Engineer: The target is a cytosolic protein from Sporosarcina, possibly just one domain of it, and the binder is an antibody Fv.

Target: MNEFYDVLQLLKKFGVIIYTGNKRQDSIVMESEVKELYDHQFIDKQTYLQALLVLRREINKNDVR

Starting design: VH: QVQLVQSGAEVKKPGSSVKVSCKASGYTFTNYEMNWVRQAPGQGLEYLGIIDPIEGETNYNEKFKGRVTITADKSTSTAYMELSSLRSEDTAVYYCARDWDLMTLVDLAFDVWGQGTMVTVSS VL: DVVMTQSPLSLPVTLGQPASISCRSSQSLLDDNGNNQLYWFQQRPGQSPRRLIYQASKRSSGVPDRFSGSGSGTDFTLKISRVEAEDVGVYYCMQALDSTTTFGQGTKLEIK

Modelled complex:
Amino acid sequence: MNEFYDVLQLLKKFGVIIYTGNKRQDSIVMESEVKELYDHQFIDKQTYLQALLVLRREINKNDVR
Amino acid sequence: QVQLVQSGAEVKKPGSSVKVSCKASGYTFTNYEMNWVRQAPGQGLEYLGIIDPIEGETNYNEKFKGRVTITADKSTSTAYMELSSLRSEDTAVYYCARDWDLMTLVDLAFDVWGQGTMVTVSS
Amino acid sequence: DVVMTQSPLSLPVTLGQPASISCRSSQSLLDDNGNNQLYWFQQRPGQSPRRLIYQASKRSSGVPDRFSGSGSGTDFTLKISRVEAEDVGVYYCMQALDSTTTFGQGTKLEIK
Repeated sequence: MNEFYDVLQLLKKFGVIIYTGNKRQDSIVMESEVKELYDHQFIDKQTYLQALLVLRREINKNDVR
Repeated sequence: QVQLVQSGAEVKKPGSSVKVSCKASGYTFTNYEMNWVRQAPGQGLEYLGIIDPIEGETNYNEKFKGRVTITADKSTSTAYMELSSLRSEDTAVYYCARDWDLMTLVDLAFDVWGQGTMVTVSS
Repeated sequence: DVVMTQSPLSLPVTLGQPASISCRSSQSLLDDNGNNQLYWFQQRPGQSPRRLIYQASKRSSGVPDRFSGSGSGTDFTLKISRVEAEDVGVYYCMQALDSTTTFGQGTKLEIK
């Protein structure tokens, strides 16, 4: 789990499709969906943390000035 | 000198609530989730729950769901655990312990613990 | 929930001799990255727990190399190659594979 599209593939595996076309906006929605998978034990903790890191990096790309 | 310093011992009546604080220093508070664990006298460790200090998202042990509330204050680098409707069996030492480094994904889970807070529930 | 079972619950050991503590989980602790999410803690009398081993076999910083962890899946072992007086205390295993975290019941290590 290293990049944005890996998280998309993870969510797709569980029937979650996210299509706004804006990576930052999509990453915010994806974080909530990944937590839902983790809370219901569909994914393990390390997978959850890897996805969380990828999504938070994407959200913060344009906040560094 | 990573350190977690907890609030002092408390004596409570049945039916009341207790709120224990855990102040972090020596590291960036928002880079780590915070766990809470308790230990009744002479007994083993029992997991209570965890908080993500950035979004305030929590996950609780189902045994305590509805009675436990975990919160975090980023401005003071402090996590809190509140347990309501106290009973005598809630008498325990309550611990905080940090979790993984979220920025590097290094497994530092439970590598640093608070000193513990004794909560005594008696009538 | 994942049930963690330790054996023995009480472990008297002669100073300088090896000690071995078993931990079994009701489900595999092997994650999707090939790591076992199994931890070992030491609690000396009157102190907070201290992490000894993470991911089944990795020693935490500052932990003596006489402590070692092994095992995979459901069956794990903590070994102390030569028990010292400072090793007296209670040892716990813990799983943190998913959003449910559970501890073993503890093993009290005493010097005979």

How does this design sit on the target?

Analyst: Every structure and binding outcome here is predicted, and none is measured. Numbering runs sequentially along each chain, without an antibody scheme.

The Fv covers two helical stretches of the target and the loop between them. CDR-H2 faces target E31, K35, D39 and R56, while CDR-H3 reaches K45 and lies against Q46, L49, Q50 and L53. CDR-L1 sits by target D44 and Q46, and CDR-L3 meets Y38, Q41 and the backbone of K45. Each step is compared with the best design so far, called the reference.

Engineer: The first step is VH E55A, in CDR-H2. What happens?

Analyst: The variant is expected to be a stronger binder and becomes the reference. VH E55 places a negative charge near target E31, whereas alanine only grazes E31 and R56. Since the new side chain adds so little contact, the gain probably comes from relieving repulsion.

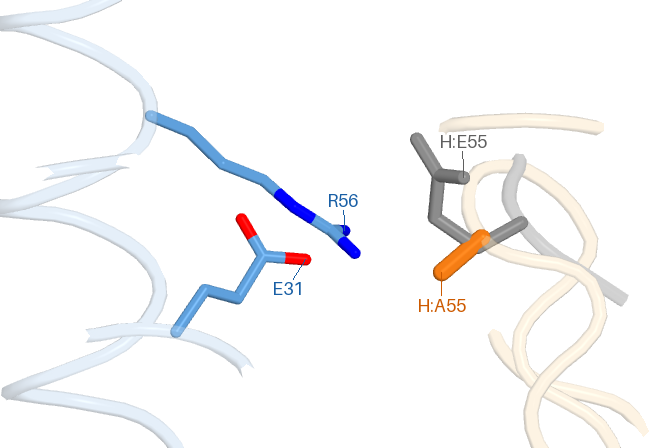
VH E55A beside target E31 and R56, with the old side chain in gray, the new one in orange and target residues in blue. Dashes in these pictures mark polar contacts in a single prediction; the text goes by what most predictions agree on, which may be fewer bonds.

Engineer: What about VL D31N+D32S, in CDR-L1?

Analyst: The modelled interface improves, and both substitutions are carried forward. Each aspartate sits near the like charge of target D44. VL N31 instead hydrogen bonds to target Q46, while VL S32 keeps the backbone hydrogen bond to D44 and adds hydrogen bonds to D44 and T47. In exchange, VL N33 loses its hydrogen bond to target Q50, and VL N35 and Q37 lose theirs to Q46. Neutral polar groups plausibly suit this acidic spot better, though neither substitution can be credited alone.

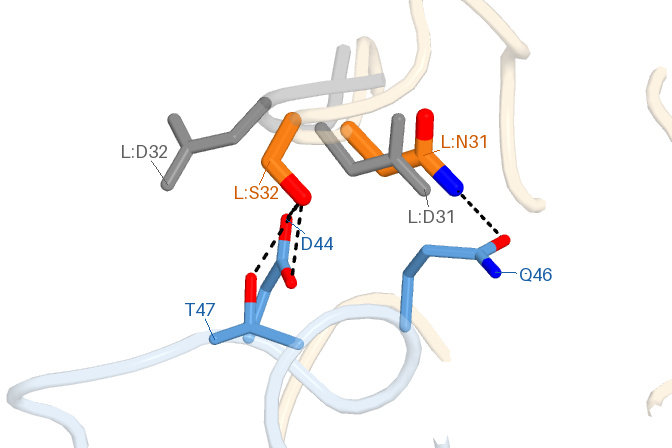
VL D31N+D32S with target D44, Q46 and T47.

Engineer: How does VL A96D+D98M, in CDR-L3, fare?

Analyst: This pair is expected to give a stronger binder, so it joins the reference. VL A96 hardly reaches target K45, but aspartate rests against it and forms a salt bridge. VL M98 keeps the backbone hydrogen bond to target Y38 and extends the old contact with Q41 across I43 and D44. VH W100 also gains contact with target K45, while VL N31 loses its bond to Q46.

In effect, the loop's negative charge moves next to a lysine, and a flexible nonpolar chain covers the target loop. Either or both could account for the gain.

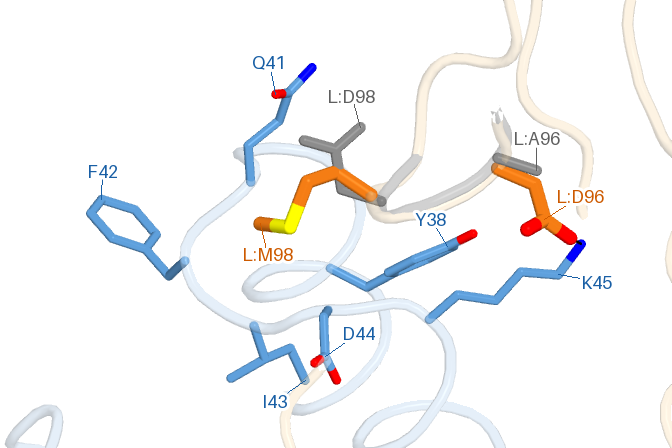
VL A96D+D98M with target Y38 and Q41 through K45.

Engineer: And VH D99W, in CDR-H3?

Analyst: The modelled interface deteriorates, so the reference keeps VH D99. The aspartate forms a salt bridge with target K45. Tryptophan lies against K45 and L49 but offers no opposite charge, and that nonpolar contact apparently cannot make up for the lost pairing.

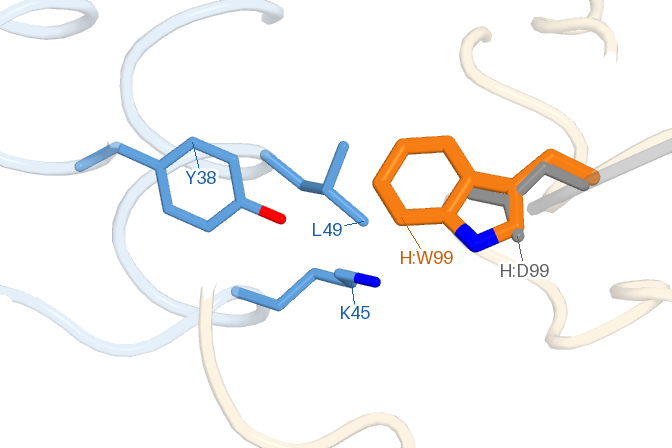
VH D99W with target Y38, K45 and L49.

Engineer: Back in CDR-H2, what does VH A55K do?

Analyst: The prediction is about the same, and alanine stays. Lysine reaches target E31 and forms a salt bridge where alanine scarcely makes contact. This suggests that removing the glutamate matters more than supplying a positive charge. The cost of ordering and desolvating a lysine may cancel what the bridge offers.

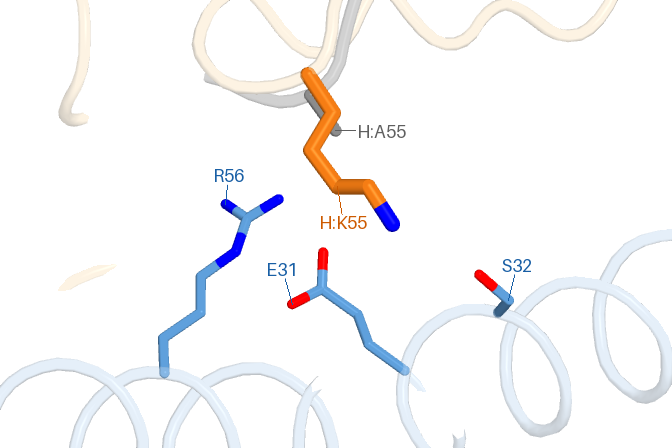
VH A55K with target E31, S32 and R56.

Engineer: What comes of VH L105V, in CDR-H3?

Analyst: Predicted binding holds level, and the substitution is not kept. Valine is shorter than leucine but meets the same target residues, L49, Q50 and L53. This patch of helix seems to accept either aliphatic side chain.

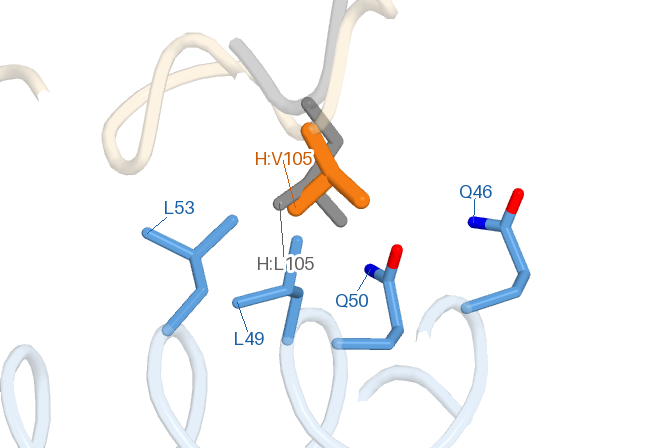
VH L105V with target Q46, L49, Q50 and L53.

Engineer: Suppose both CDR3 loops change, with VH D99W+VL M98H?

Analyst: That design is expected to be a much weaker binder, and the reference stands. VH W99 again trades the salt bridge with target K45 for contact with K45 and L49. VL H98 still touches target Q41 and D44, but lacks methionine's contact with I43 and the backbone hydrogen bond to Y38. The drop is larger than with VH D99W alone, which suggests that histidine adds a cost, at least alongside the tryptophan.

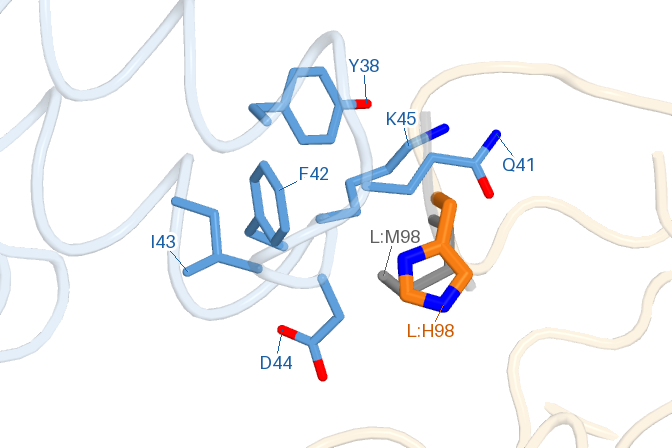
VL M98H with target Y38 and Q41 through K45.

Engineer: How about VL S32R, in CDR-L1?

Analyst: There is no clear change, so serine remains. Arginine preserves the backbone hydrogen bond to target D44, gives up serine's other bonds to D44 and T47, and brings a positive charge near target K13. Meanwhile, VL N31 gains contact with target D44, and VL N31 and N35 hydrogen bond to Q46. Those neighbors may offset the losses.

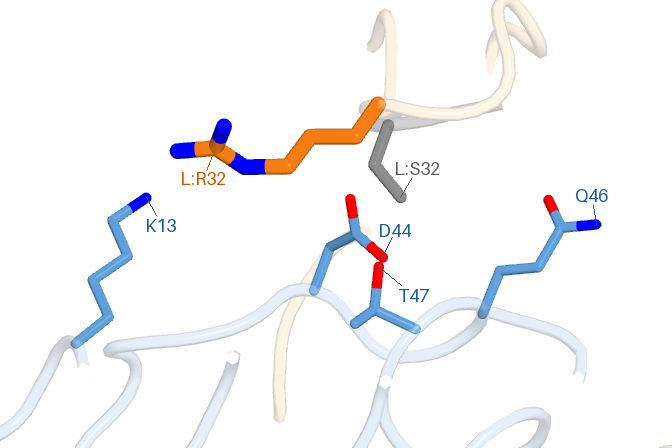
VL S32R with target K13, D44, Q46 and T47.

Engineer: What is the result of VH T58S+VL N33F, in CDR-H2 and CDR-L1?

Analyst: It comes out about even with the reference, and neither substitution is adopted. VL N33 touches target Q46, while phenylalanine spreads over Q46, T47 and Q50. VH S58 loses threonine's backbone hydrogen bond to target K35, although VH N59 picks up a bond to that lysine. VL N31 gains contact with target D44 and a hydrogen bond to Q46, and VH W100 loses contact with K45. The changes may balance, but the ring's own effect cannot be separated out.

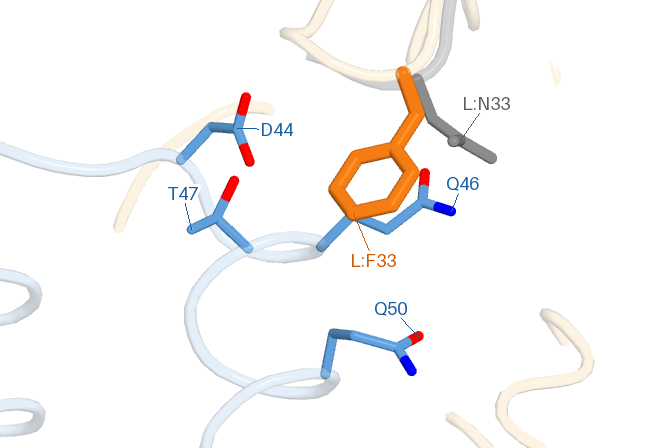
VL N33F with target D44, Q46, T47 and Q50.

Engineer: And VL S99L, in CDR-L3?

Analyst: The modelled interface neither improves nor deteriorates, leaving the reference as it is. Serine touches target Y38 and hydrogen bonds to its backbone. Leucine has no hydroxyl for that bond and instead lies against Y38 and D39. Elsewhere, VL N31 gains a hydrogen bond to target Q46, and VH T58 loses its backbone bond to K35. Broader contact may stand in for the serine's polar one.

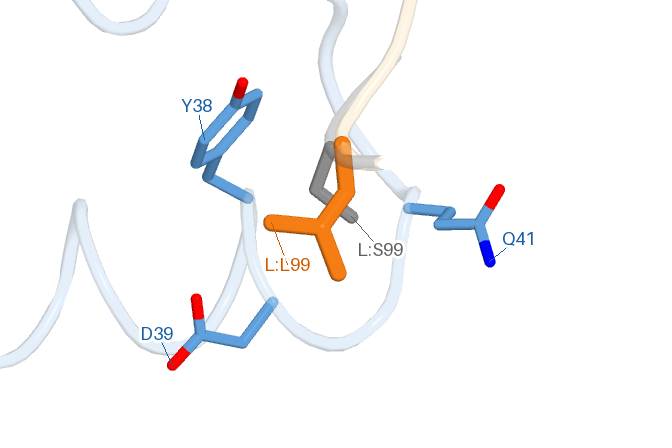
VL S99L with target Y38, D39 and Q41.

Engineer: What does VH A55P do in CDR-H2?

Analyst: Expected binding is essentially unchanged, and alanine is retained. Proline, like alanine, only brushes target E31 and R56. VH D52 is no longer close to the like charge of E31, but VH I54 loses contact with R56. Alanine, lysine and proline all fare similarly, consistent with this position mainly needing to be free of the acid.

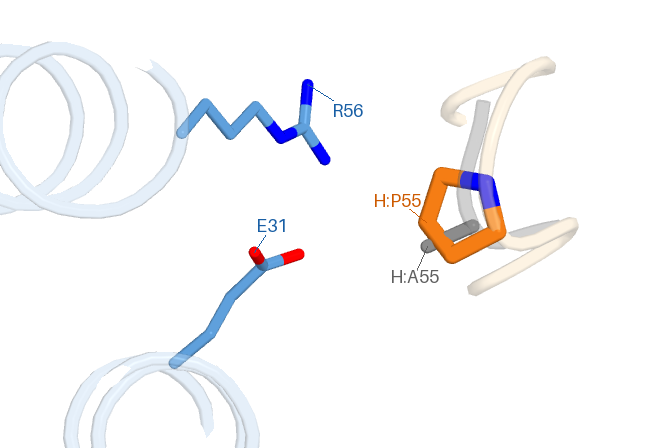
VH A55P with target E31 and R56.

Engineer: Returning to CDR-L3, how does VL S99R compare?

Analyst: It roughly ties with the reference and is not carried forward. Arginine loses the hydrogen bond to the backbone of target Y38 and stretches along Y38, D39 and Q41, with no predicted salt bridge to D39. VL N31 also settles against target Q46 and hydrogen bonds to it. VL position 99 appears to tolerate very different side chains.

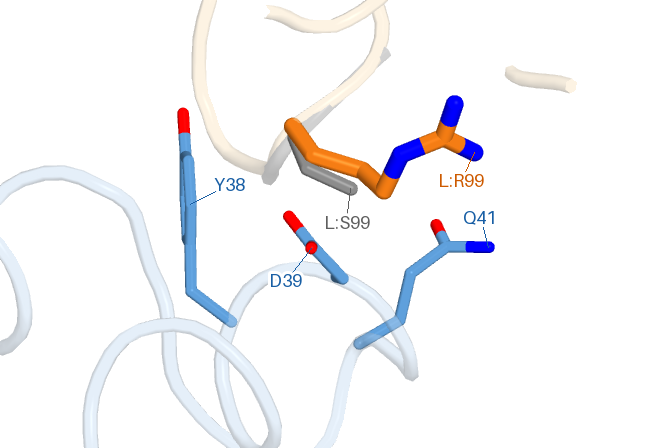
VL S99R with target Y38, D39 and Q41.

Engineer: What about VH T58S+L102T, in CDR-H2 and CDR-H3?

Analyst: The prediction hardly moves, and the reference stays. VH S58 loses the backbone hydrogen bond to target K35 and has no consistent contact, while VH E57 gains a salt bridge to that lysine, perhaps compensating. VH L102 only skims target L49, L53 and R56, and threonine skims the two leucines, so there seems to be little at stake there.

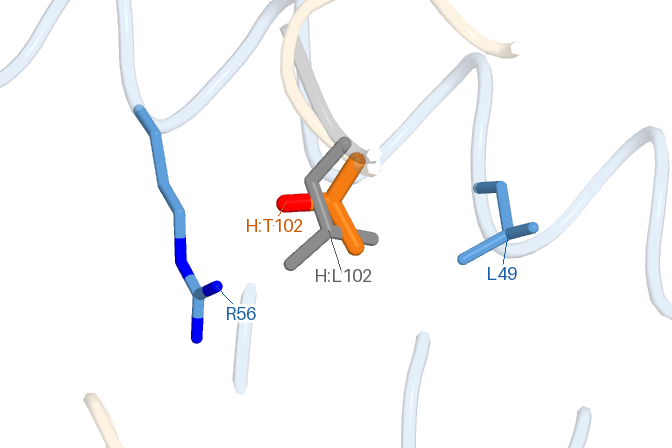
VH L102T with target L49 and R56.

Engineer: How does VH E57D+VL S99R, in CDR-H2 and CDR-L3, turn out?

Analyst: It is expected to bind about as well as the reference, so neither substitution is kept. VH D57 maintains glutamate's contact with target K35 but puts its charge near E31. VL R99 again exchanges serine's hydrogen bond for contact along target Y38, D39 and Q41. As VL S99R alone is also neutral, the shorter acid appears to cost little. The contacts do not explain why a like charge is tolerated here but seems costly at VH position 55.

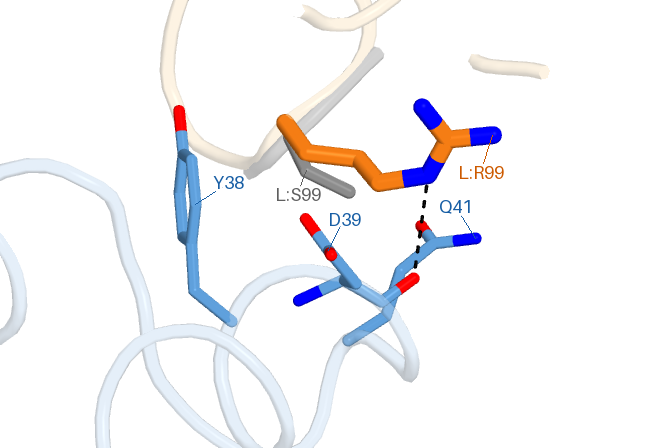
VL S99R beside target Y38, D39 and Q41.

Engineer: And VL M98Q+T100P, both in CDR-L3?

Analyst: A weaker binder is expected, and the reference is unchanged. VL Q98 retains contact with target Q41 but loses I43, D44 and the backbone hydrogen bond to Y38. VL S99 also loses its bond to the Y38 backbone. At VL position 100, both threonine and proline scarcely reach target Q41.

New contacts form between VH N59 and target D39, VH L102 and target L52, and VL L97 and target D44, and VH D52 is no longer near E31, but these evidently do not compensate. Losing methionine's nonpolar reach could be responsible, as could proline reshaping the loop.

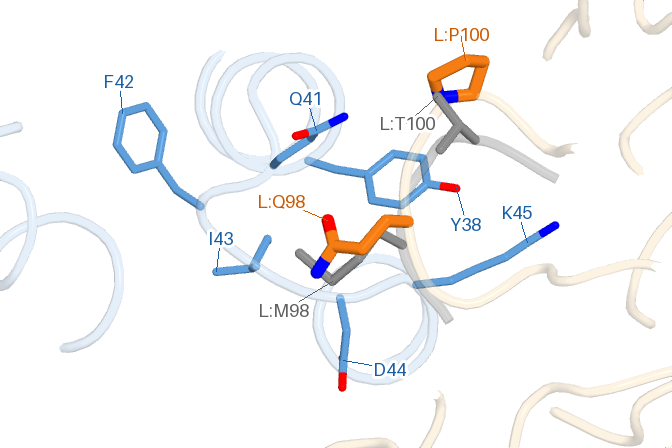
VL M98Q+T100P with target Y38 and Q41 through K45.

Engineer: Which design is best overall?

Analyst: The one carrying VH E55A and VL D31N+D32S+A96D+D98M. It is expected to be a much stronger binder than the start, and its interface is predicted with confidence.

Final design: VH: QVQLVQSGAEVKKPGSSVKVSCKASGYTFTNYEMNWVRQAPGQGLEYLGIIDPIAGETNYNEKFKGRVTITADKSTSTAYMELSSLRSEDTAVYYCARDWDLMTLVDLAFDVWGQGTMVTVSS VL: DVVMTQSPLSLPVTLGQPASISCRSSQSLLNSNGNNQLYWFQQRPGQSPRRLIYQASKRSSGVPDRFSGSGSGTDFTLKISRVEAEDVGVYYCMQDLMSTTTFGQGTKLEIK

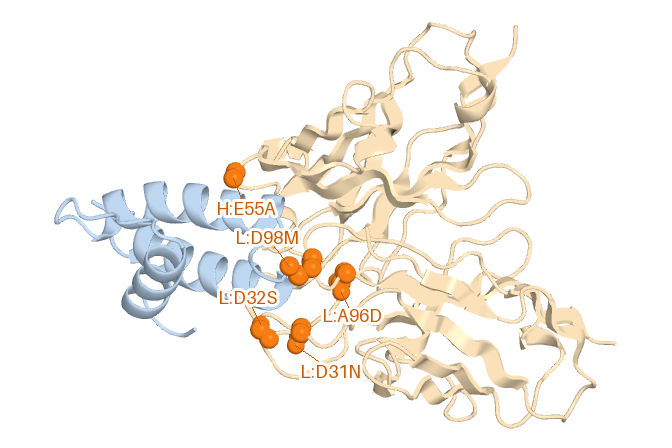
The final complex, with the target in pale blue, the binder in pale orange and side chains that differ from the start as orange spheres.

Engineer: So what does this target want from a binder?

Analyst: The predictions favor carefully placed negative charge. Target K45 pairs with VH D99 and VL D96, while VH W100 lies against it and VL L97 bonds to its backbone. They also favor a non-acidic residue at VH position 55, near target E31, and polar, non-acidic residues at VL positions 31 and 32, near target D44.

For nonpolar contact, the favored design has methionine at VL position 98 across target Q41, I43 and D44, although that position never changes alone. Leucine or valine serves at VH position 105 against target L49 and L53. The salt bridge from VH D52 to target R56 and the hydrogen bond from VH N59 to target D39 also belong to the interface, but no substitution tests them.

The alternatives tried at VH positions 57, 58 and 102 and VL positions 33 and 99 bring no net gain. The predictions argue against trading the VH D99 salt bridge for aromatic bulk, restoring the starting acids at VH position 55 or the VL 31 and 32 pair, and changing CDR-L3 in ways that loosen its contact with target Y38 and I43.